Reading a nanobody interface, swap by swap

The target is a Dialister sp. protein annotated as an essential protein Yae1 N-terminal domain-containing protein, possibly just one domain of it: MELQKYKTEGMQEGIEIGMKQGMEKGMEKGMEKGMEKGMEKKGRTVIMNLLKLNMPIDNIAAATESPIPYVKEIAREAGYSV

The starting binder is a nanobody (VHH) of 118 residues: EVQLQESGGGLVQAGGSLRLSCAASGSIFGILLMGWYRQAPGKQREVVAVILAEGTKKYVDSVKGRFTISRDNAKNTVYLQMNSLKPEDTAVYYCNVLINNNGPKDEWGKGTLVTVSS

Predicted starting complex, target first:
Amino acid sequence: MELQKYKTEGMQEGIEIGMKQGMEKGMEKGMEKGMEKGMEKKGRTVIMNLLKLNMPIDNIAAATESPIPYVKEIAREAGYSV
Amino acid sequence: EVQLQESGGGLVQAGGSLRLSCAASGSIFGILLMGWYRQAPGKQREVVAVILAEGTKKYVDSVKGRFTISRDNAKNTVYLQMNSLKPEDTAVYYCNVLINNNGPKDEWGKGTLVTVSS
């Protein structure tokens, strides 16, 4: 009886902690997604994925109508040789 | 504002085929390129294929020879023909366009689920 009560209280505390951690992770992920969507402005996500597909920087700049220095900046941040 | 509508997802057995479609509507002038991305459970979203305005196509290595991207410029619609499907292709598939509206900007669809069973 008392041991089962402790198990029940431990489980409810774990649920409360998990819900709080889940809400904090959800808010943290929401802030991260907001920053990610801001970075998608000016085609950053597409440019990064074209680099992953091994497109030359000059071809990426032409295809995305982006300045070559901007594409080079993104490539450097992603670890590509420019 | 552009809206993307994906269709063609579903359940298929390994070795089967599906064709995905994505129609762009709204303020669609200035589309620079279109593409398909996918996100498998527990994984990050990855590029699958892109098609440039002049028709150049690029693919991730894991789908080369099996998937074909194509585009109907008059309809602003992009297609993904998926052949020889594998369980590893199971994912939500997202349509993407890059559009020049005072600078390049990404637009994303809501996704369509493709499930490939063994």

Residues are numbered sequentially along each chain, without an antibody numbering scheme. Every structure and outcome here comes from computer prediction, and none has been confirmed by experiment.

The site combines the target's helical residues T45, V46, N49, L50, K52, L53, A63 and T64 with its loop residues K42, G43, M55, E65 and S66. The nanobody meets it with all three CDR loops and part of its framework. Each variant carries one swap and is compared with the template, the best design so far, which at first is the starting binder.

Does V50M send predicted binding up, down or leave it flat? Flat. The binder's V50, in CDR2, rests against the target's L50 and L53. Methionine keeps both and reaches target V46, while binder L33 picks up target L50 and T64. A longer hydrophobic side chain evidently fits, but the extra contacts bring no clear benefit, and the template keeps valine.

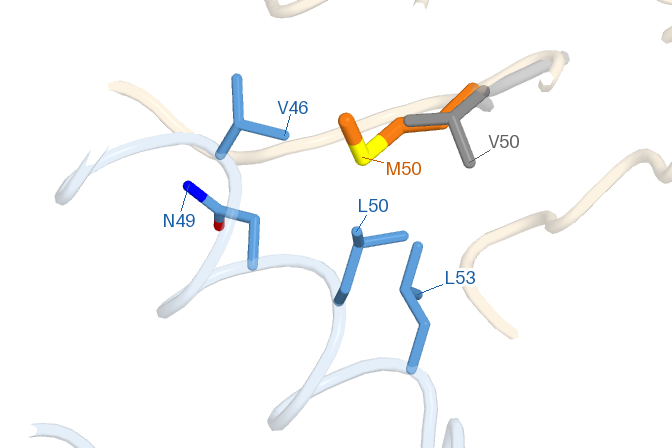
V50M beside target V46, N49, L50 and L53, with the old side chain in gray, the new one in orange and target residues in blue. The close-ups each come from a single predicted structure, whose polar contacts are dashed; some don't hold up in repeat predictions, and the text doesn't count them.

Could D106N cost the binder some of its grip? Yes, the predicted grip loosens drastically, and the model cannot place the binder with confidence. D106, in CDR3, only grazes the target's G43, T45 and V46, so its contacts do not explain the loss. Asparagine is similar in shape but neutral, which suggests that the charge matters, perhaps to the loop's conformation.

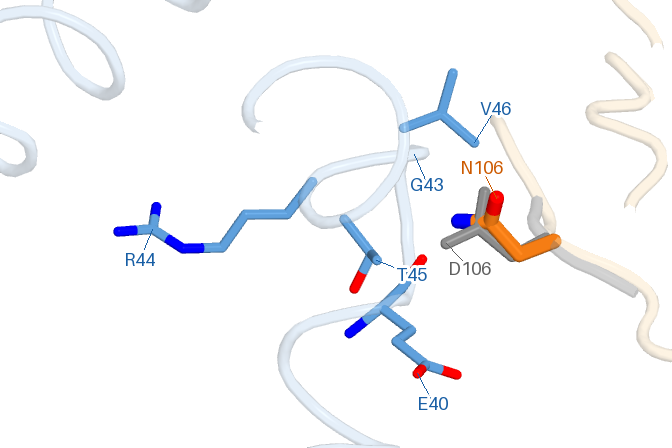
D106N laid onto the template's pose, with target E40, G43, R44, T45 and V46.

Would L98G disrupt binding? Yes, severely, according to the model, which finds no dependable pose. L98 of CDR3 lies against the target's V46 and T64. Glycine removes the side chain altogether and frees the backbone, so it may both leave a gap and loosen the base of the loop.

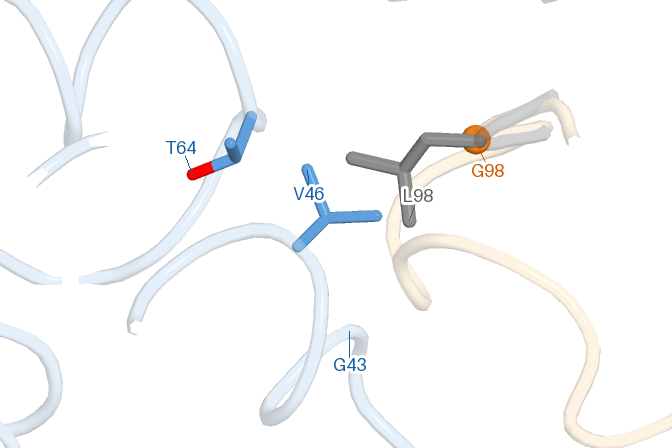
L98G laid onto the template's pose, with target G43, V46 and T64.

What is the predicted consequence of V50P? Decline, and a steep one. Valine's contacts with target L50 and L53 give way to an uncertain docking arrangement. Since methionine is tolerated here, the likely trouble is the backbone: proline lacks an amide hydrogen and fits poorly within a β-strand.

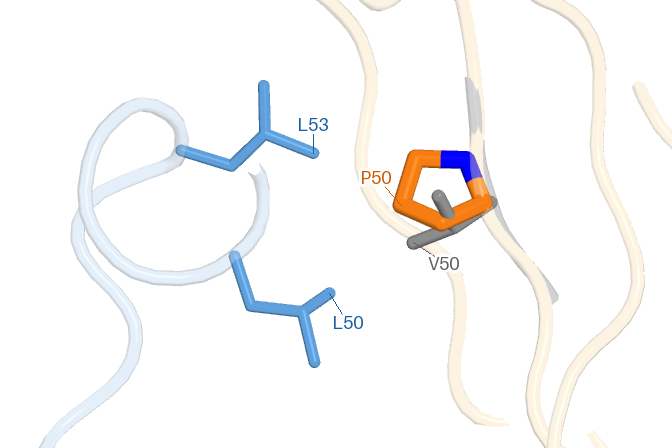
V50P laid onto the template's pose, with target L50 and L53.

How does N100S alter recognition of the target? Predicted recognition is about the same. N100, in CDR3, forms a hydrogen bond with the target's E65, and serine does too. Either small polar group appears able to serve the carboxylate, and the template stays as it is.

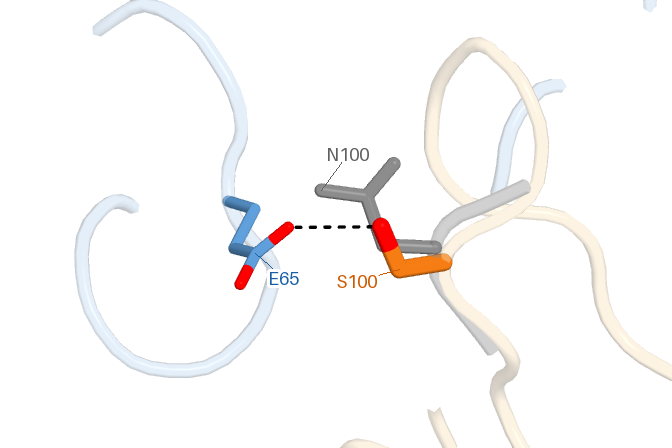
N100S beside target E65.

With L98K, is computed binding up, down or flat? Far down, with no trustworthy pose. Lysine puts a long, positively charged side chain where leucine meets target V46 and T64. Burying a charge beside these uncharged residues is probably costly.

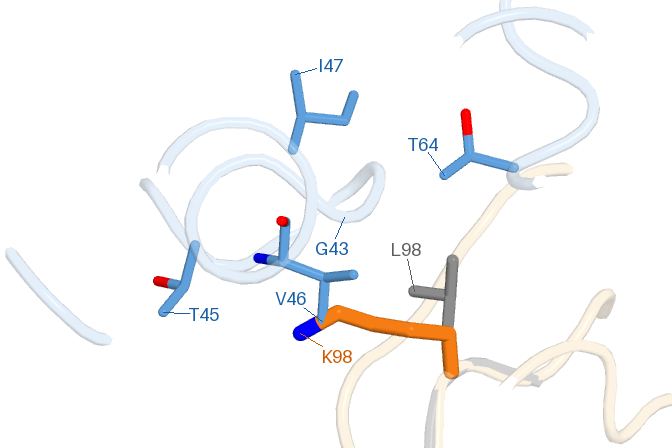
L98K laid onto the template's pose, with target G43, T45, V46, I47 and T64.

Could L32G weaken the binder's hold? Yes, the modelled hold weakens greatly, and the pose becomes uncertain. L32, in CDR1, leans on the target's T64 and E65. Glycine has nothing to offer that surface, and its flexibility may also unsettle the loop.

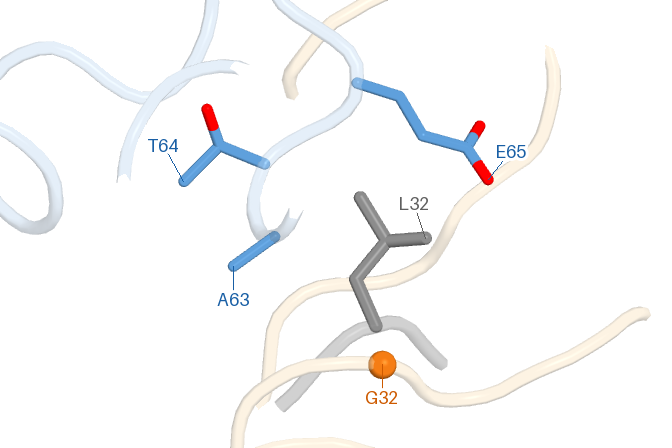
L32G laid onto the template's pose, with target A63, T64 and E65.

Would L33P disrupt binding? Yes, the prediction is a major disruption, without a reliable complex. L33, also in CDR1, makes a hydrophobic contact with the target's V46. Proline shortens the side chain's reach and constrains the backbone, and either could spoil the fit.

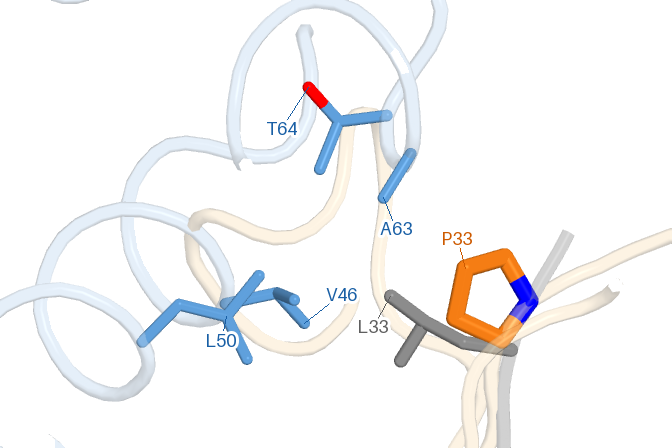
L33P laid onto the template's pose, with target V46, L50, A63 and T64.

What verdict describes the expected effect of L33F? Decline, by a wide margin. The model no longer settles on a pose. Phenylalanine is hydrophobic like leucine, but its ring is larger and more rigid, so the space beside target V46 seems to select for shape as well as greasiness.

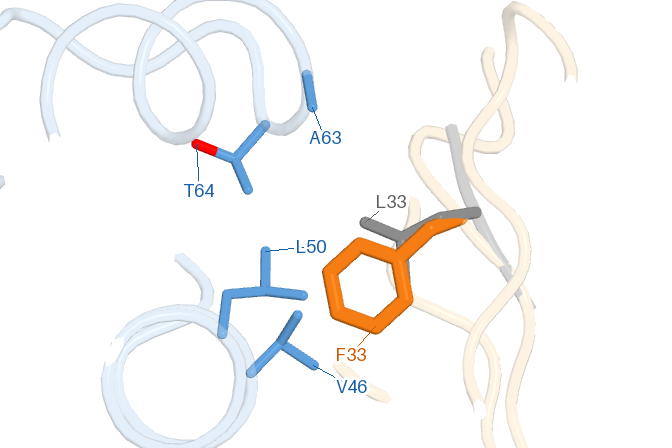
L33F laid onto the template's pose, with target V46, L50, A63 and T64.

How does D106V alter recognition? Predicted recognition worsens sharply, and no convincing complex emerges. Valine might seem a natural neighbour for target T45 and V46, which aspartate only brushes. Yet it fares as asparagine does, and both remove the negative charge, strengthening the inference that the carboxylate has a role.

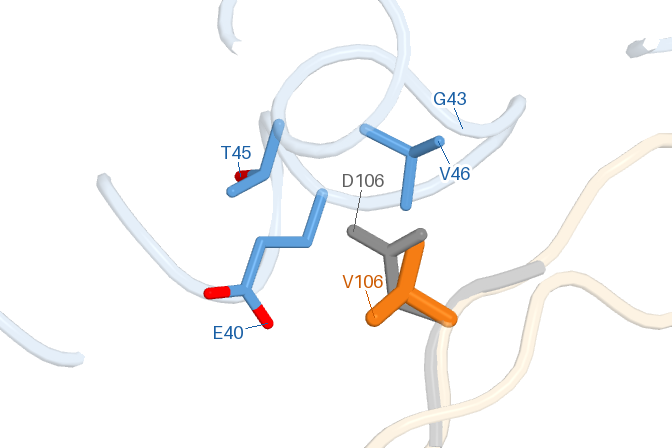
D106V laid onto the template's pose, with target E40, G43, T45 and V46.

Up, down or flat: where does L33N take predicted binding? A long way down, leaving the binder's placement in doubt. Asparagine is near leucine in size but presents a polar amide to the target's hydrophobic V46. With proline and phenylalanine also faring badly, this position appears to need both leucine's shape and its nonpolar character.

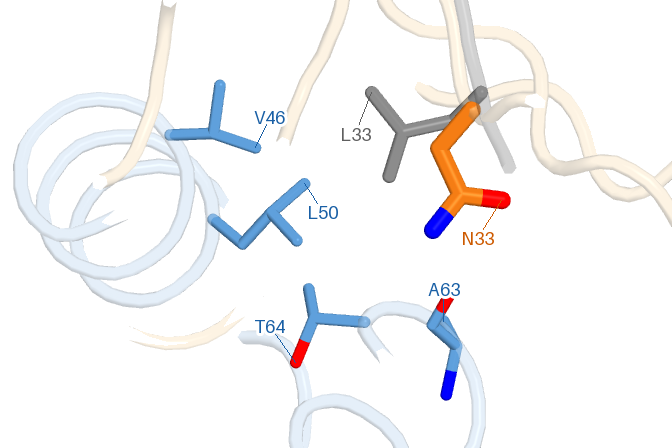
L33N laid onto the template's pose, with target V46, L50, A63 and T64.

Could N100R cost the binder some grip? No, the predicted grip tightens. Where asparagine offers target E65 a hydrogen bond, arginine lies against it and forms a salt bridge. A long side chain with a complementary charge plausibly supplies what neutral asparagine and serine cannot. This variant becomes the template.

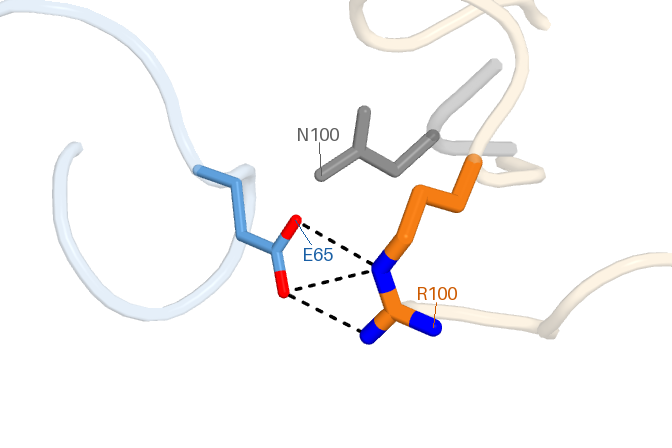
N100R beside target E65.

Would L52F disrupt binding? No, modelled binding looks undisturbed. L52, in CDR2, touches the target's A63, and phenylalanine extends that contact to L50 and M55. Binder V47 also gains a backbone hydrogen bond with target N49, but binder V50 and K58 both lose target L53. The gains and losses seem to cancel, and the swap is not carried forward.

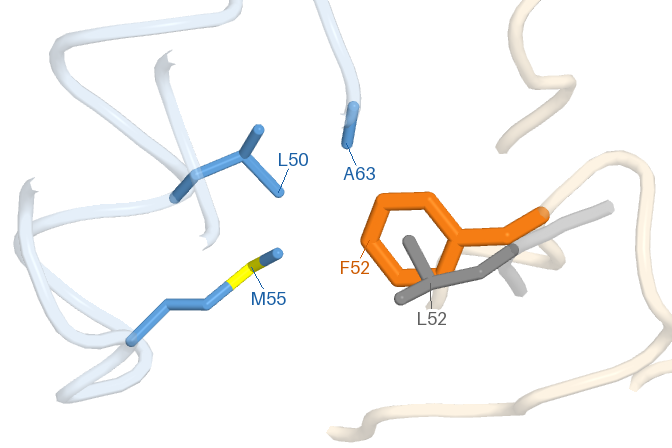
L52F beside target L50, M55 and A63.

What is predicted for D106V now that the template has R100? Decline, again a large one, with no credible pose. Aspartate here lightly touches target K41 as well as G43, T45 and V46. An attraction to that lysine is conceivable, but no salt bridge is identified, and these faint contacts still leave the loss unexplained.

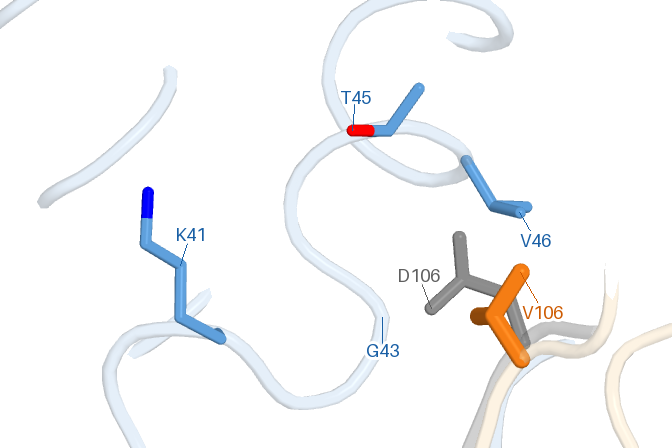
D106V laid onto the pose of the R100 template, with target K41, G43, T45 and V46.

How does L33F alter recognition in the R100 template? Predicted recognition worsens greatly. This time there is a pose to inspect: the ring keeps target V46 and adds L50, while the binder's framework residue W108 loses target T45. The larger side chain may shift the fit across the interface, and reaching more of the target does not make up for it.

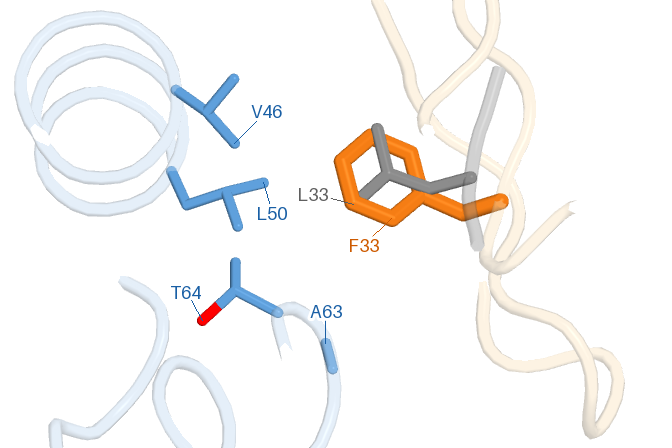
L33F in the R100 template, beside target V46, L50, A63 and T64.

Is expected binding up, down or flat with K58T? Down. K58, in CDR2, lies along the target's L53 and M55. With threonine the binder docks differently, and the position meets N49 and L53 instead. Lysine's long hydrocarbon stem may help set the original orientation, a job the short threonine would do poorly. The template keeps K58.

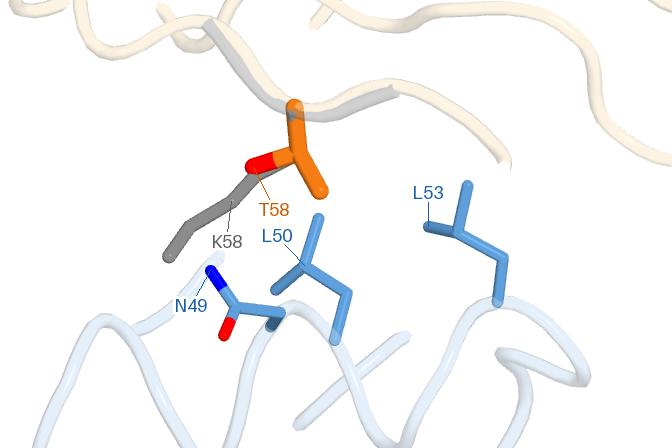
K58T with the old binder laid onto the new pose, beside target N49, L50 and L53.

Could K58F loosen the binder's grip? Yes, the computed grip loosens a great deal. The pose changes here too, and phenylalanine sits against target V46, N49 and L50, away from L53 and M55. Hydrophobic bulk is apparently no substitute for lysine, whose flexibility, reach or charged tip may be what suits this spot.

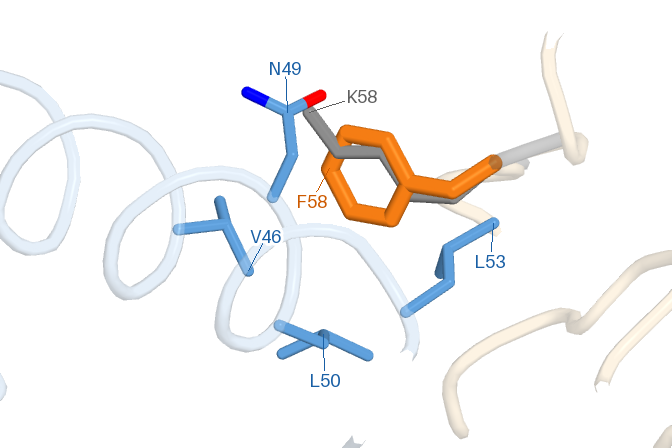
K58F with the old binder laid onto the new pose, beside target V46, N49, L50 and L53.

Would L98T disrupt binding? No, it is predicted to enhance it. Leucine rests on target V46 and T64, whereas threonine only skims V46, and binder W108 loses target T45. In exchange, binder L33 reaches target L50, P104 reaches T64, and N101 gains a backbone hydrogen bond with K42. A compact, uncharged, β-branched side chain may let the neighbours settle closer while still supporting the loop. That would fit the losses with glycine and lysine, although those are tested without R100. This variant becomes the template.

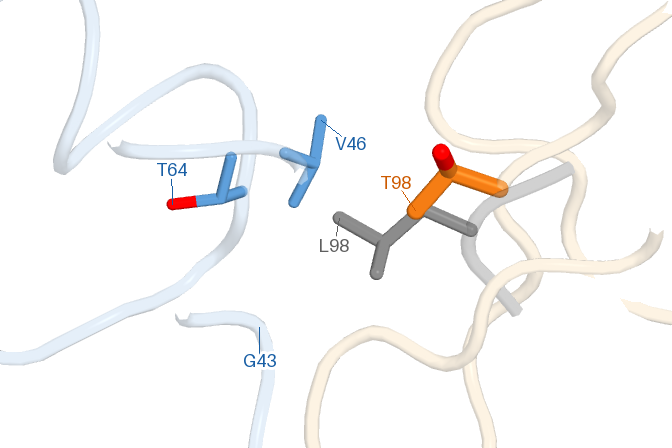
L98T beside target G43, V46 and T64.

Which verdict sums up the predicted effect of R100L? Decline, and a severe one, with no secure pose. Leucine gives up arginine's salt bridge with target E65 and cannot replace it with a hydrogen bond, as asparagine or serine could. The carboxylate seems to need a polar partner, and the template keeps arginine.

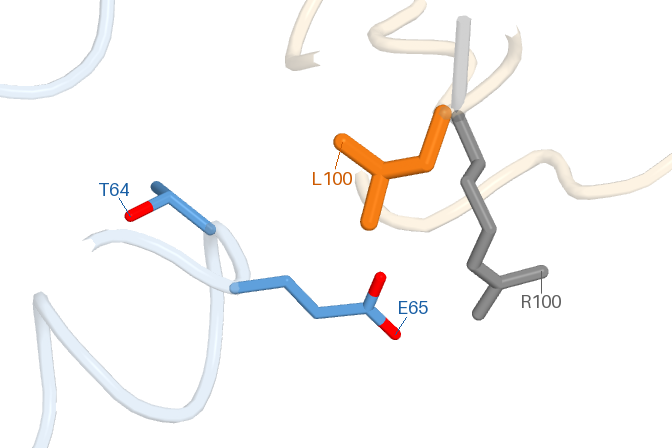
R100L laid onto the template's pose, with target T64 and E65.

The best design overall is N100R+L98T, with a confidently modelled interface and far better predicted binding than the starting nanobody: EVQLQESGGGLVQAGGSLRLSCAASGSIFGILLMGWYRQAPGKQREVVAVILAEGTKKYVDSVKGRFTISRDNAKNTVYLQMNSLKPEDTAVYYCNVTIRNNGPKDEWGKGTLVTVSS

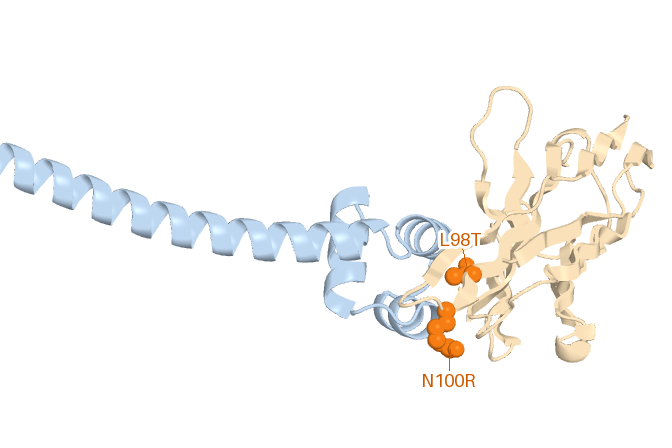
The whole final complex, with the target in pale blue, the binder in pale orange and the changed side chains, T98 and R100, as orange spheres.

For this target, the predictions favor well-fitted hydrophobic side chains over the helical surface. Binder L33 covers target V46 and L50, and binder L32 covers T64 and E65; leucine is preferred to every alternative tried at both. Binder V50 meets target L50 and L53, and L52 meets A63. These positions are more forgiving, accepting methionine and phenylalanine respectively without clear gain. The binder's framework adds Y37 against target N49 and V47 against N49 and L53, though neither is tested, and its K58 is best left as a long lysine beside L53 and M55.

In CDR3, the predictions favor a hydrogen bond donor at 100 facing target E65, with positively charged arginine the best tried, and a compact threonine at 98. In that design, binder N101 and N102 make backbone hydrogen bonds with target K42, and P104 rests on K42, G43 and T64. Aspartate is favored at 106 despite its slight contact. The swaps the predictions count against are glycine at 32 or 98, proline at 33 or 50, an aromatic ring at 33 or 58, asparagine at 33, threonine at 58, lysine at 98, leucine at 100, and loss of the negative charge at 106.